# Side-chain swaps in a nanobody against a toxin-antitoxin repressor

The target was the cytotoxic translational repressor of a toxin-antitoxin stability system from Eubacteriales.

Target sequence: MRFVTTEKFERSFNRLSNQHALAVEKAIRMLTENTKHPSLRVKRVKGTKDIWEASATRSLRITFRFLAPDLIQLRNVGTHEQVFRPPY

Starting nanobody, numbered sequentially along the chain: QWQLVESGGGLVQAGGSLRLSCTASGFTVSSYSMAWYRQTAGNEREWVAVITKDGNIGYAKSVKGRFTISRDNAKNTVYLQMNSLKPEDTAVYYCVTAESLESVELEYHWGQGTPVTVSS

In silico complex, binder last:
């Protein structure tokens, strides 16, 4: 699985602490290995057709979209309050 | 029913250019992410380029700077402009999009492919 990012994702990621950035990097690696990995708790965001969420930690979420069979777009990262706003 | 038809492939000398087209029917290309893949003999399909419905664009490292993906919404068509072609770019080129189904599953719609041969 490969990924591309949005500008929003990059900005949000750059605001993370070092420890949170490491956790998010690990979650991204796990996503690229297997989007069905149980610890990621991947699910579709309610009210959207094509936005998905994964858990990097108990509090940190990554929003993403599937673009092609082995390609995802990372859209945003942060706490629930920070990421669960349109357009996600 | 969703269909994708690629065209524009052919034989070209190294250093040359080609423009591939992917024309969609049954859906609007601006409402979905569209990607190009290529496949060489004996290998899995590999990602080449993507244009998202938001207008974000991505390229595989091997083609970045040489290939350009674009979209013409009036023609319901996505293009791949391939410049500075190398023999290593020889492949069958496919376009693909994903349809979200009611379940958590996605359905991928592929074109038939258009062959590109780059000679030395």
């Amino acid at each position: 699985m490969r990924f591309v990012t949005t500008e929003k994702f990059e900005r949000s990621f750059n605001r993370l602490s070092n420890q949170h950035a490491l956790a998010v990097e690990k979650a991204i690696r796990m996503l690229t290995e297997n989007t069905k990995h149980p610890s990621l708790r991947v699910k579709r965001v309610k009210g959207t057709k094509d936005i998905w969420e994964a858990s990097a930690t108990r509090s940190l979420r990554i929003t993403f979209r599937f673009l092609a069979p082995d390609l995802i777009q990372l859209r945003n990262v942060g706490t629930h309050e920070q990421v669960f706003r349109p357009p996600y | 029913q969703w269909q994708l038809v690629e065209s524009g492939g052919g034989l070209v000398q190294a250093g040359g250019s080609l423009r591939l087209s992917c024309t969609a029917s049954g859906f609007t290309v601006s409402s979905y992410s569209m990607a190009w893949y290529r496949q060489t003999a004996g290998n899995e399909r590999e990602w080449v380029a993507v244009i998202t419905k938001d207008g974000n664009i991505g390229y595989a490292k091997s083609v970045k700077g040489r290939f350009t993906i674009s979209r013409d919404n009036a023609k319901n068509t996505v293009y791949l402009q391939m410049n500075s072609l190398k023999p290593e770019d020889t492949a069958v080129y496919y376009c693909v999009t994903a349809e979200s189904l009611e379940s958590v599953e996605l359905e991928y719609h592929w074109g038939q492919g258009t062959p590109v041969t780059v000679s030395s």

Every structure and binding outcome here came from computation rather than experiment.

## The three CDR regions' working pair: CDR2 and CDR3

The first mutant changed the nanobody's valine 96 to methionine, and it ranked worse than the starting design, which remained the baseline. Val96, at the base of CDR3, had only grazed the target's Ala68 and Pro69. With methionine, the complex could not be modelled reliably, perhaps because the longer side chain lacked room.

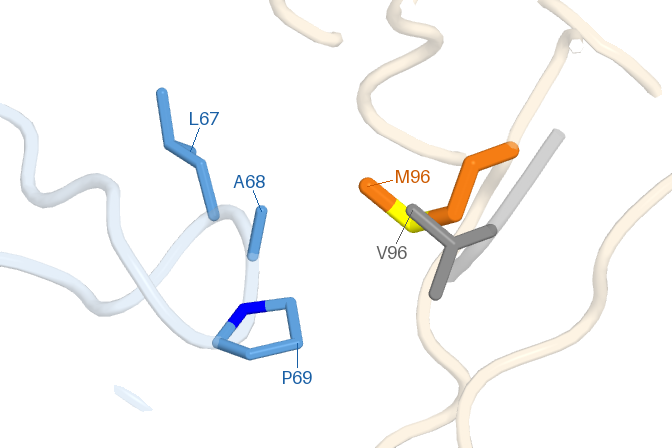
Valine 96 to methionine, with the old side chain in gray, the new one in orange, and target Leu67, Ala68 and Pro69 in blue. Each close-up shows one of several predicted models, with close polar atoms joined by dashes; the description keeps to bonds found in a majority of the models.

In CDR2, swapping threonine 52 to glutamine was expected to reduce affinity. Thr52 had rested against the target's Leu67, whereas the mutant had no dependable placement. A compact side chain may fit better beside that leucine.

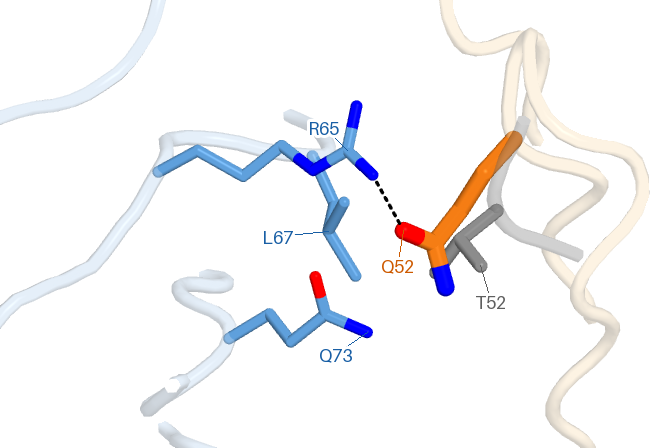
Threonine 52 to glutamine, near target Arg65, Leu67 and Gln73.

Next door, changing lysine 53 to tryptophan had a negative predicted effect. Lys53 had formed a salt bridge with target Asp50 and lain against target Arg65, despite their shared positive charge. Tryptophan cannot make that bridge, a plausible cost, though its own contacts remained uncertain.

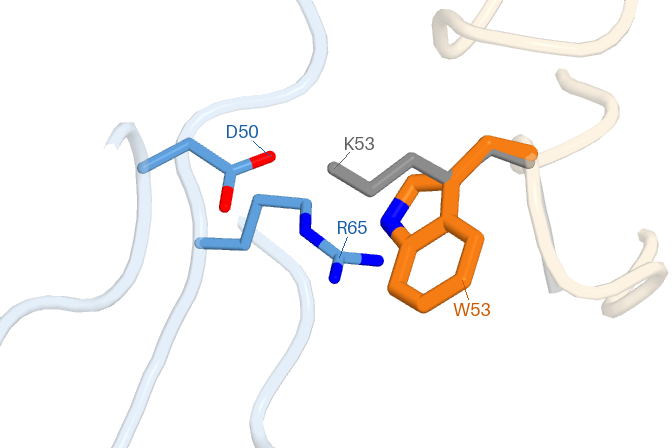
Lysine 53 to tryptophan, laid onto the earlier design's pose beside target Asp50 and Arg65.

The CDR3 swap of tyrosine 108 to phenylalanine ranked worse. Tyr108 had leaned on the target's Ala68 and Pro69. Removing just its hydroxyl left no trustworthy model of the complex, which those contacts did not explain.

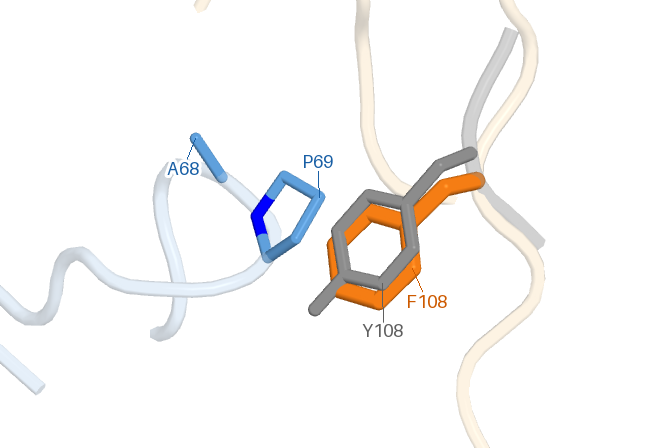
Tyrosine 108 to phenylalanine, beside target Ala68 and Pro69.

## The middle of CDR3

Changing valine 104 to aspartate was expected to enhance affinity, and this mutant became the baseline. Val104 had touched the target's Trp52; Asp104 instead settled against target Arg44 and formed a salt bridge with it. The charge pair apparently outweighed both the old hydrophobic contact and another that disappeared, between nanobody Ser33 and target Leu67.

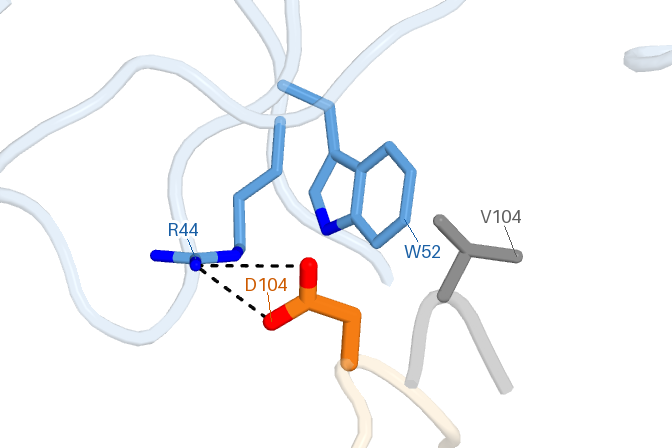
Valine 104 to aspartate, with target Arg44 and Trp52.

A swap of glutamate 99 to proline was predicted to be harmful. Glu99 had no consistent partner on the target, yet the mutant could not be placed with confidence. Proline restricts the backbone, so it may have disturbed the loop's shape.

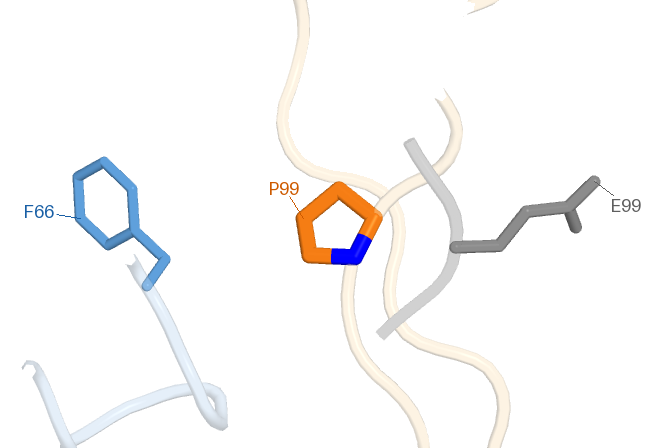
Glutamate 99 to proline, near target Phe66.

For serine 100 to tyrosine, the predicted effect was positive, and the swap joined Asp104 in the baseline. Serine had merely brushed the target's Lys49 and Asp50. Tyrosine packed against Asp50 and hydrogen-bonded to the backbone of target Phe66, suggesting that its ring and longer reach both suited the site.

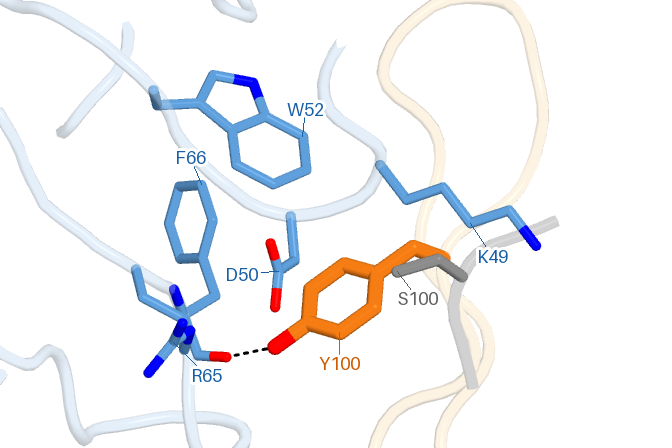
Serine 100 to tyrosine, among target Lys49, Asp50, Trp52, Arg65 and Phe66.

## Charged and aromatic patches on the target

Reversing a CDR2 charge, lysine 53 to aspartate, left the ranking about the same. Lysine's salt bridge to target Asp50 gave way to one between aspartate and target Arg65. With both charges nearby on the target, this looked like an even trade, and the baseline kept lysine.

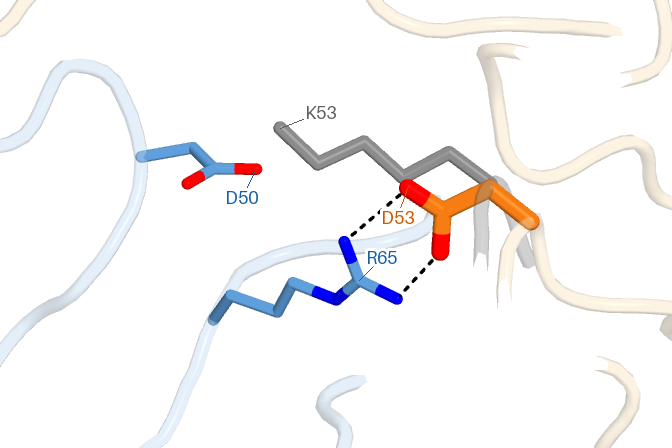
Lysine 53 to aspartate, with target Asp50 and Arg65.

In CDR3, the mutant taking leucine 106 to valine ranked far better and became the new baseline. Leucine had contacted only Phe66 on the target, while valine nestled against both Trp52 and Phe66. Although smaller, valine branches closer to the backbone, a shape that probably fitted the two aromatic rings better.

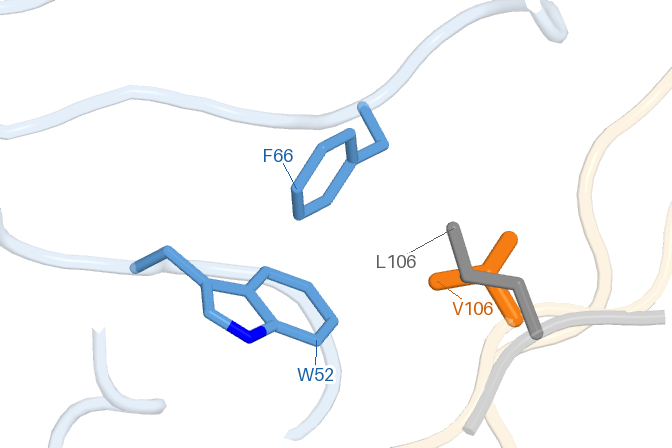
Leucine 106 to valine, beside target Trp52 and Phe66.

Back in CDR2, swapping aspartate 54 to tyrosine was expected to reduce affinity sharply. Asp54 had made salt bridges to the target's Arg65 and Arg75; tyrosine simply lay against Arg65. Nanobody Trp47 also lost contact with target Val4, and nanobody Lys53 stopped packing against Arg65. New contacts with target Pro69 apparently could not make up for these losses.

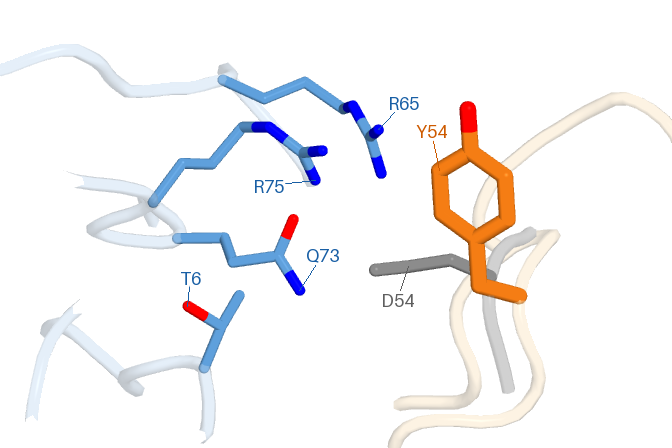
Aspartate 54 to tyrosine, with target Thr6, Arg65, Gln73 and Arg75.

Changing valine 106 to glycine had a strongly negative predicted effect. Without a side chain, the position lost its hold on target Trp52 and Phe66, and the nanobody shifted. Its framework residue Tyr37 traded a hydrogen bond to target Asp70 for one to the backbone of target Pro69. Packing at position 106 therefore seemed to help orient the whole binder.

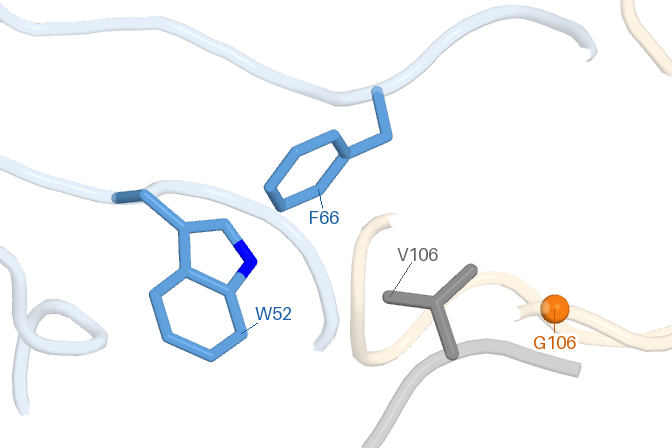
Valine 106 to glycine, beside target Trp52 and Phe66.

## CDR3 along the target's Arg44 and Trp52

Swapping serine 103 to arginine was predicted to be harmless, but it offered no gain and was not kept. Both residues only skimmed the target's Arg44, so the added charge probably stayed too far away to matter.

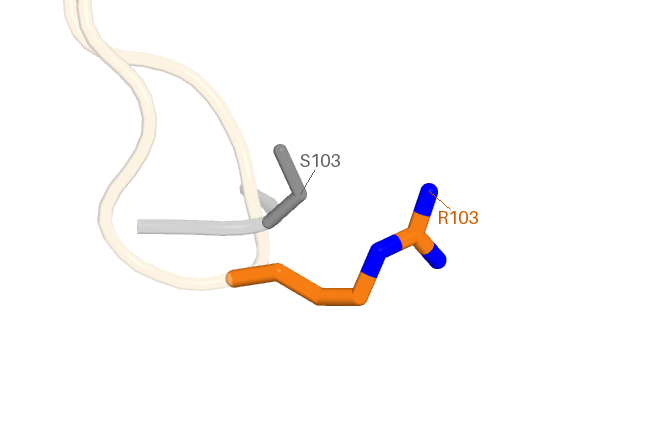
Serine 103 to arginine, with no target residue close enough to be drawn.

With leucine 101 to lysine, the ranking hardly moved, and leucine stayed. Either residue hydrogen-bonded to target Arg44 through its own backbone, which likely made the side chain's identity unimportant.

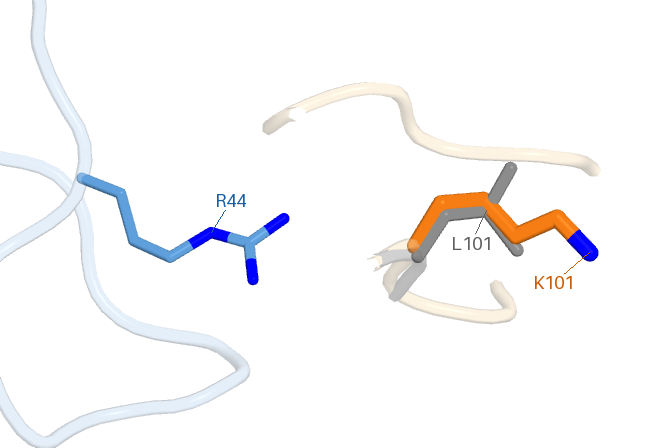
Leucine 101 to lysine, near target Arg44.

The predicted effect of changing valine 106 to isoleucine was neutral, so the baseline retained valine. Isoleucine preserved the contacts with target Trp52 and Phe66. Like valine, and unlike leucine, it branches at the beta carbon, supporting the idea that shape mattered here.

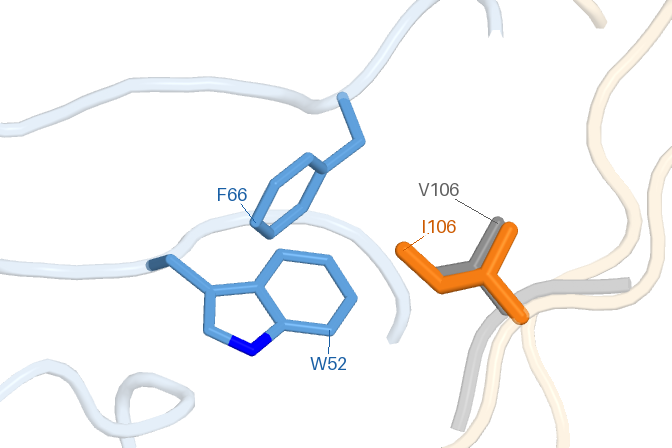
Valine 106 to isoleucine, beside target Trp52 and Phe66.

## Around the target's strand from Arg65 to Ala68

In CDR2, a swap of threonine 52 to tyrosine ranked far worse. Thr52 in this baseline sat against the target's Leu67 and Gln73, and the mutant yielded no reliable arrangement of the two proteins. Together with the glutamine result, this suggested a space too tight for larger residues.

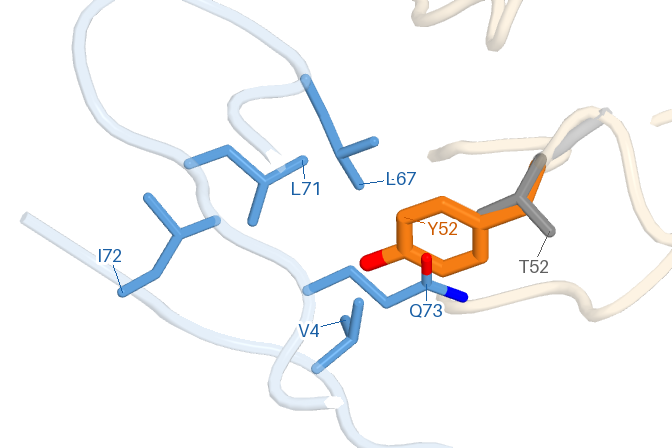
Threonine 52 to tyrosine, laid onto the earlier design's pose near target Val4, Leu67, Leu71 and Gln73.

Changing threonine 97 to methionine in CDR3 was predicted to be very harmful. Thr97 had lightly touched target Leu67, and methionine found no steady partner, while nanobody Tyr108 gained a hydrogen bond to the backbone of target Ala68. These small changes did not account for so large a drop.

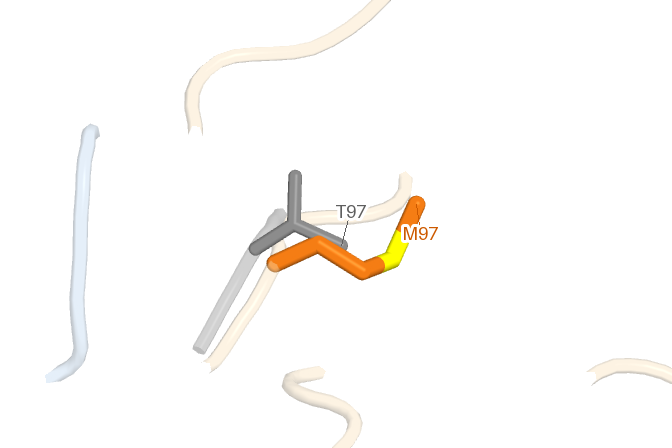
Threonine 97 to methionine, with no target residue near enough to be shown.

The swap of lysine 53 to aspartate came up again, now with Val106 in the baseline, and this time it ranked worse. Asp53 still bridged to target Arg65, but it also sat close to the target's negatively charged Asp50. That repulsion may have tipped a previously even trade.

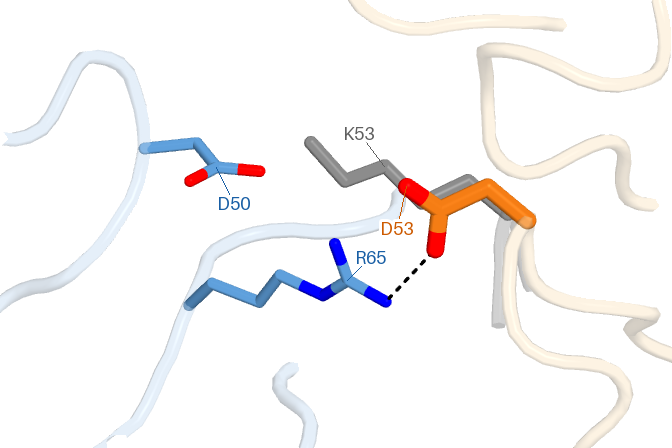
Lysine 53 to aspartate, near target Asp50 and Arg65.

Also repeated on this baseline, tyrosine 108 to phenylalanine was predicted to be harmless, though it was not adopted. Both rings rested on target Ala68 and Pro69. The hydroxyl appeared dispensable here, so the earlier setback may have depended on the surrounding sequence.

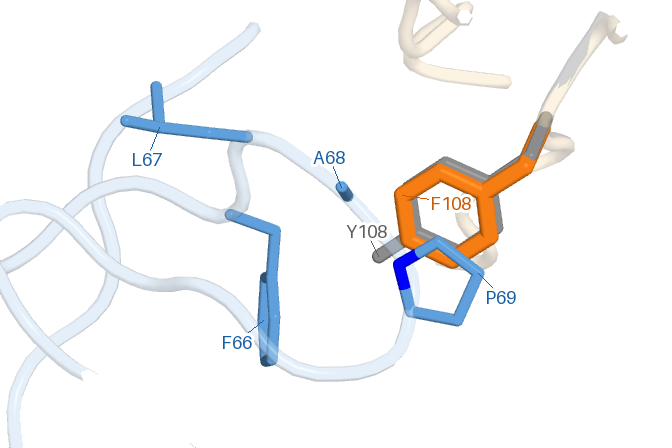
Tyrosine 108 to phenylalanine, with target Phe66, Leu67, Ala68 and Pro69.

Swapping alanine 98 to methionine in CDR3 was expected to reduce affinity greatly. Alanine had scarcely reached the target's Phe66 and Leu67, whereas methionine pressed against the whole stretch from Phe66 to Pro69. Nanobody Tyr37 and Val96 gained contacts too. However, the nanobody's Asp54 lost its salt bridge to target Arg75, and its Trp47 and Lys53 stopped packing against target Val4 and Arg65, respectively. Extra bulk in one spot seemed to pry apart contacts elsewhere.

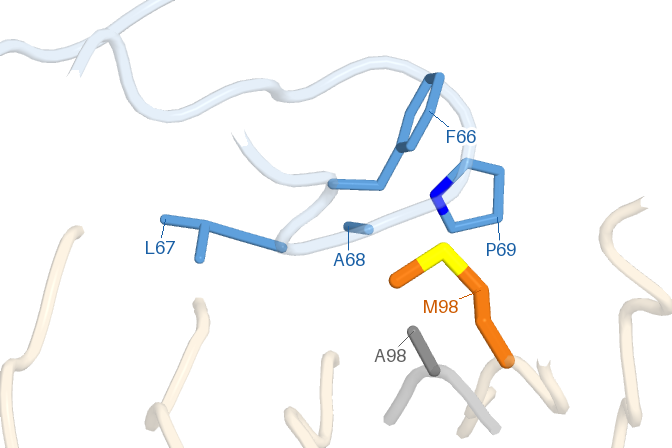
Alanine 98 to methionine, along target Phe66, Leu67, Ala68 and Pro69.

## The whole interface

The best design carried three swaps: valine 104 to aspartate, serine 100 to tyrosine and leucine 106 to valine. It ranked far better than the start, and its interface was modelled with confidence.

Final nanobody: QWQLVESGGGLVQAGGSLRLSCTASGFTVSSYSMAWYRQTAGNEREWVAVITKDGNIGYAKSVKGRFTISRDNAKNTVYLQMNSLKPEDTAVYYCVTAEYLESDEVEYHWGQGTPVTVSS

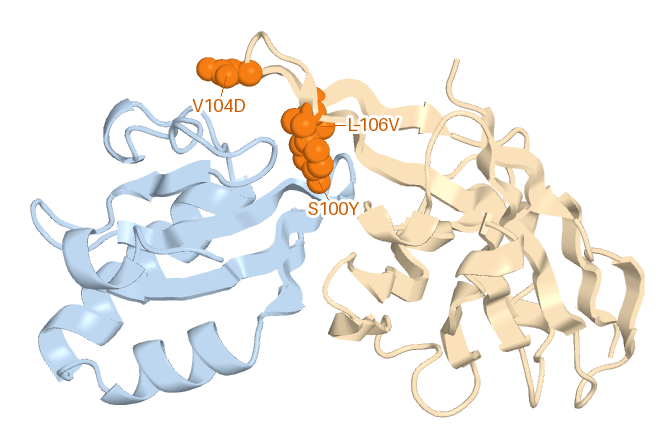
The whole final complex, with the target in pale blue, the nanobody in pale orange and the side chains that differ from the start as orange spheres.

In CDR3, the predictions favored a beta-branched hydrophobic residue at position 106, either valine or isoleucine, against the target's Trp52 and Phe66. They also favored aspartate at 104 to pair with target Arg44, and tyrosine at 100. In the final model, that tyrosine packed against target Lys49, Asp50 and Trp52 and hydrogen-bonded to the Phe66 backbone. An aromatic ring at 108 covered target Ala68 and Pro69, with tyrosine the safer choice across baselines.

In CDR2, they favored a compact threonine at 52, lysine at 53 for target Asp50, and aspartate at 54 for target Arg65 and Arg75. The nanobody's Tyr37, Trp47, Val50 and Trp110 supplied further packing, but were never varied.

Nanobody positions 101 and 103 each tolerated a long, positively charged side chain. The predictions argued against larger residues at 52, aromatics in place of the charges at 53 and 54, methionine at 96, 97 or 98, proline at 99 and glycine at 106.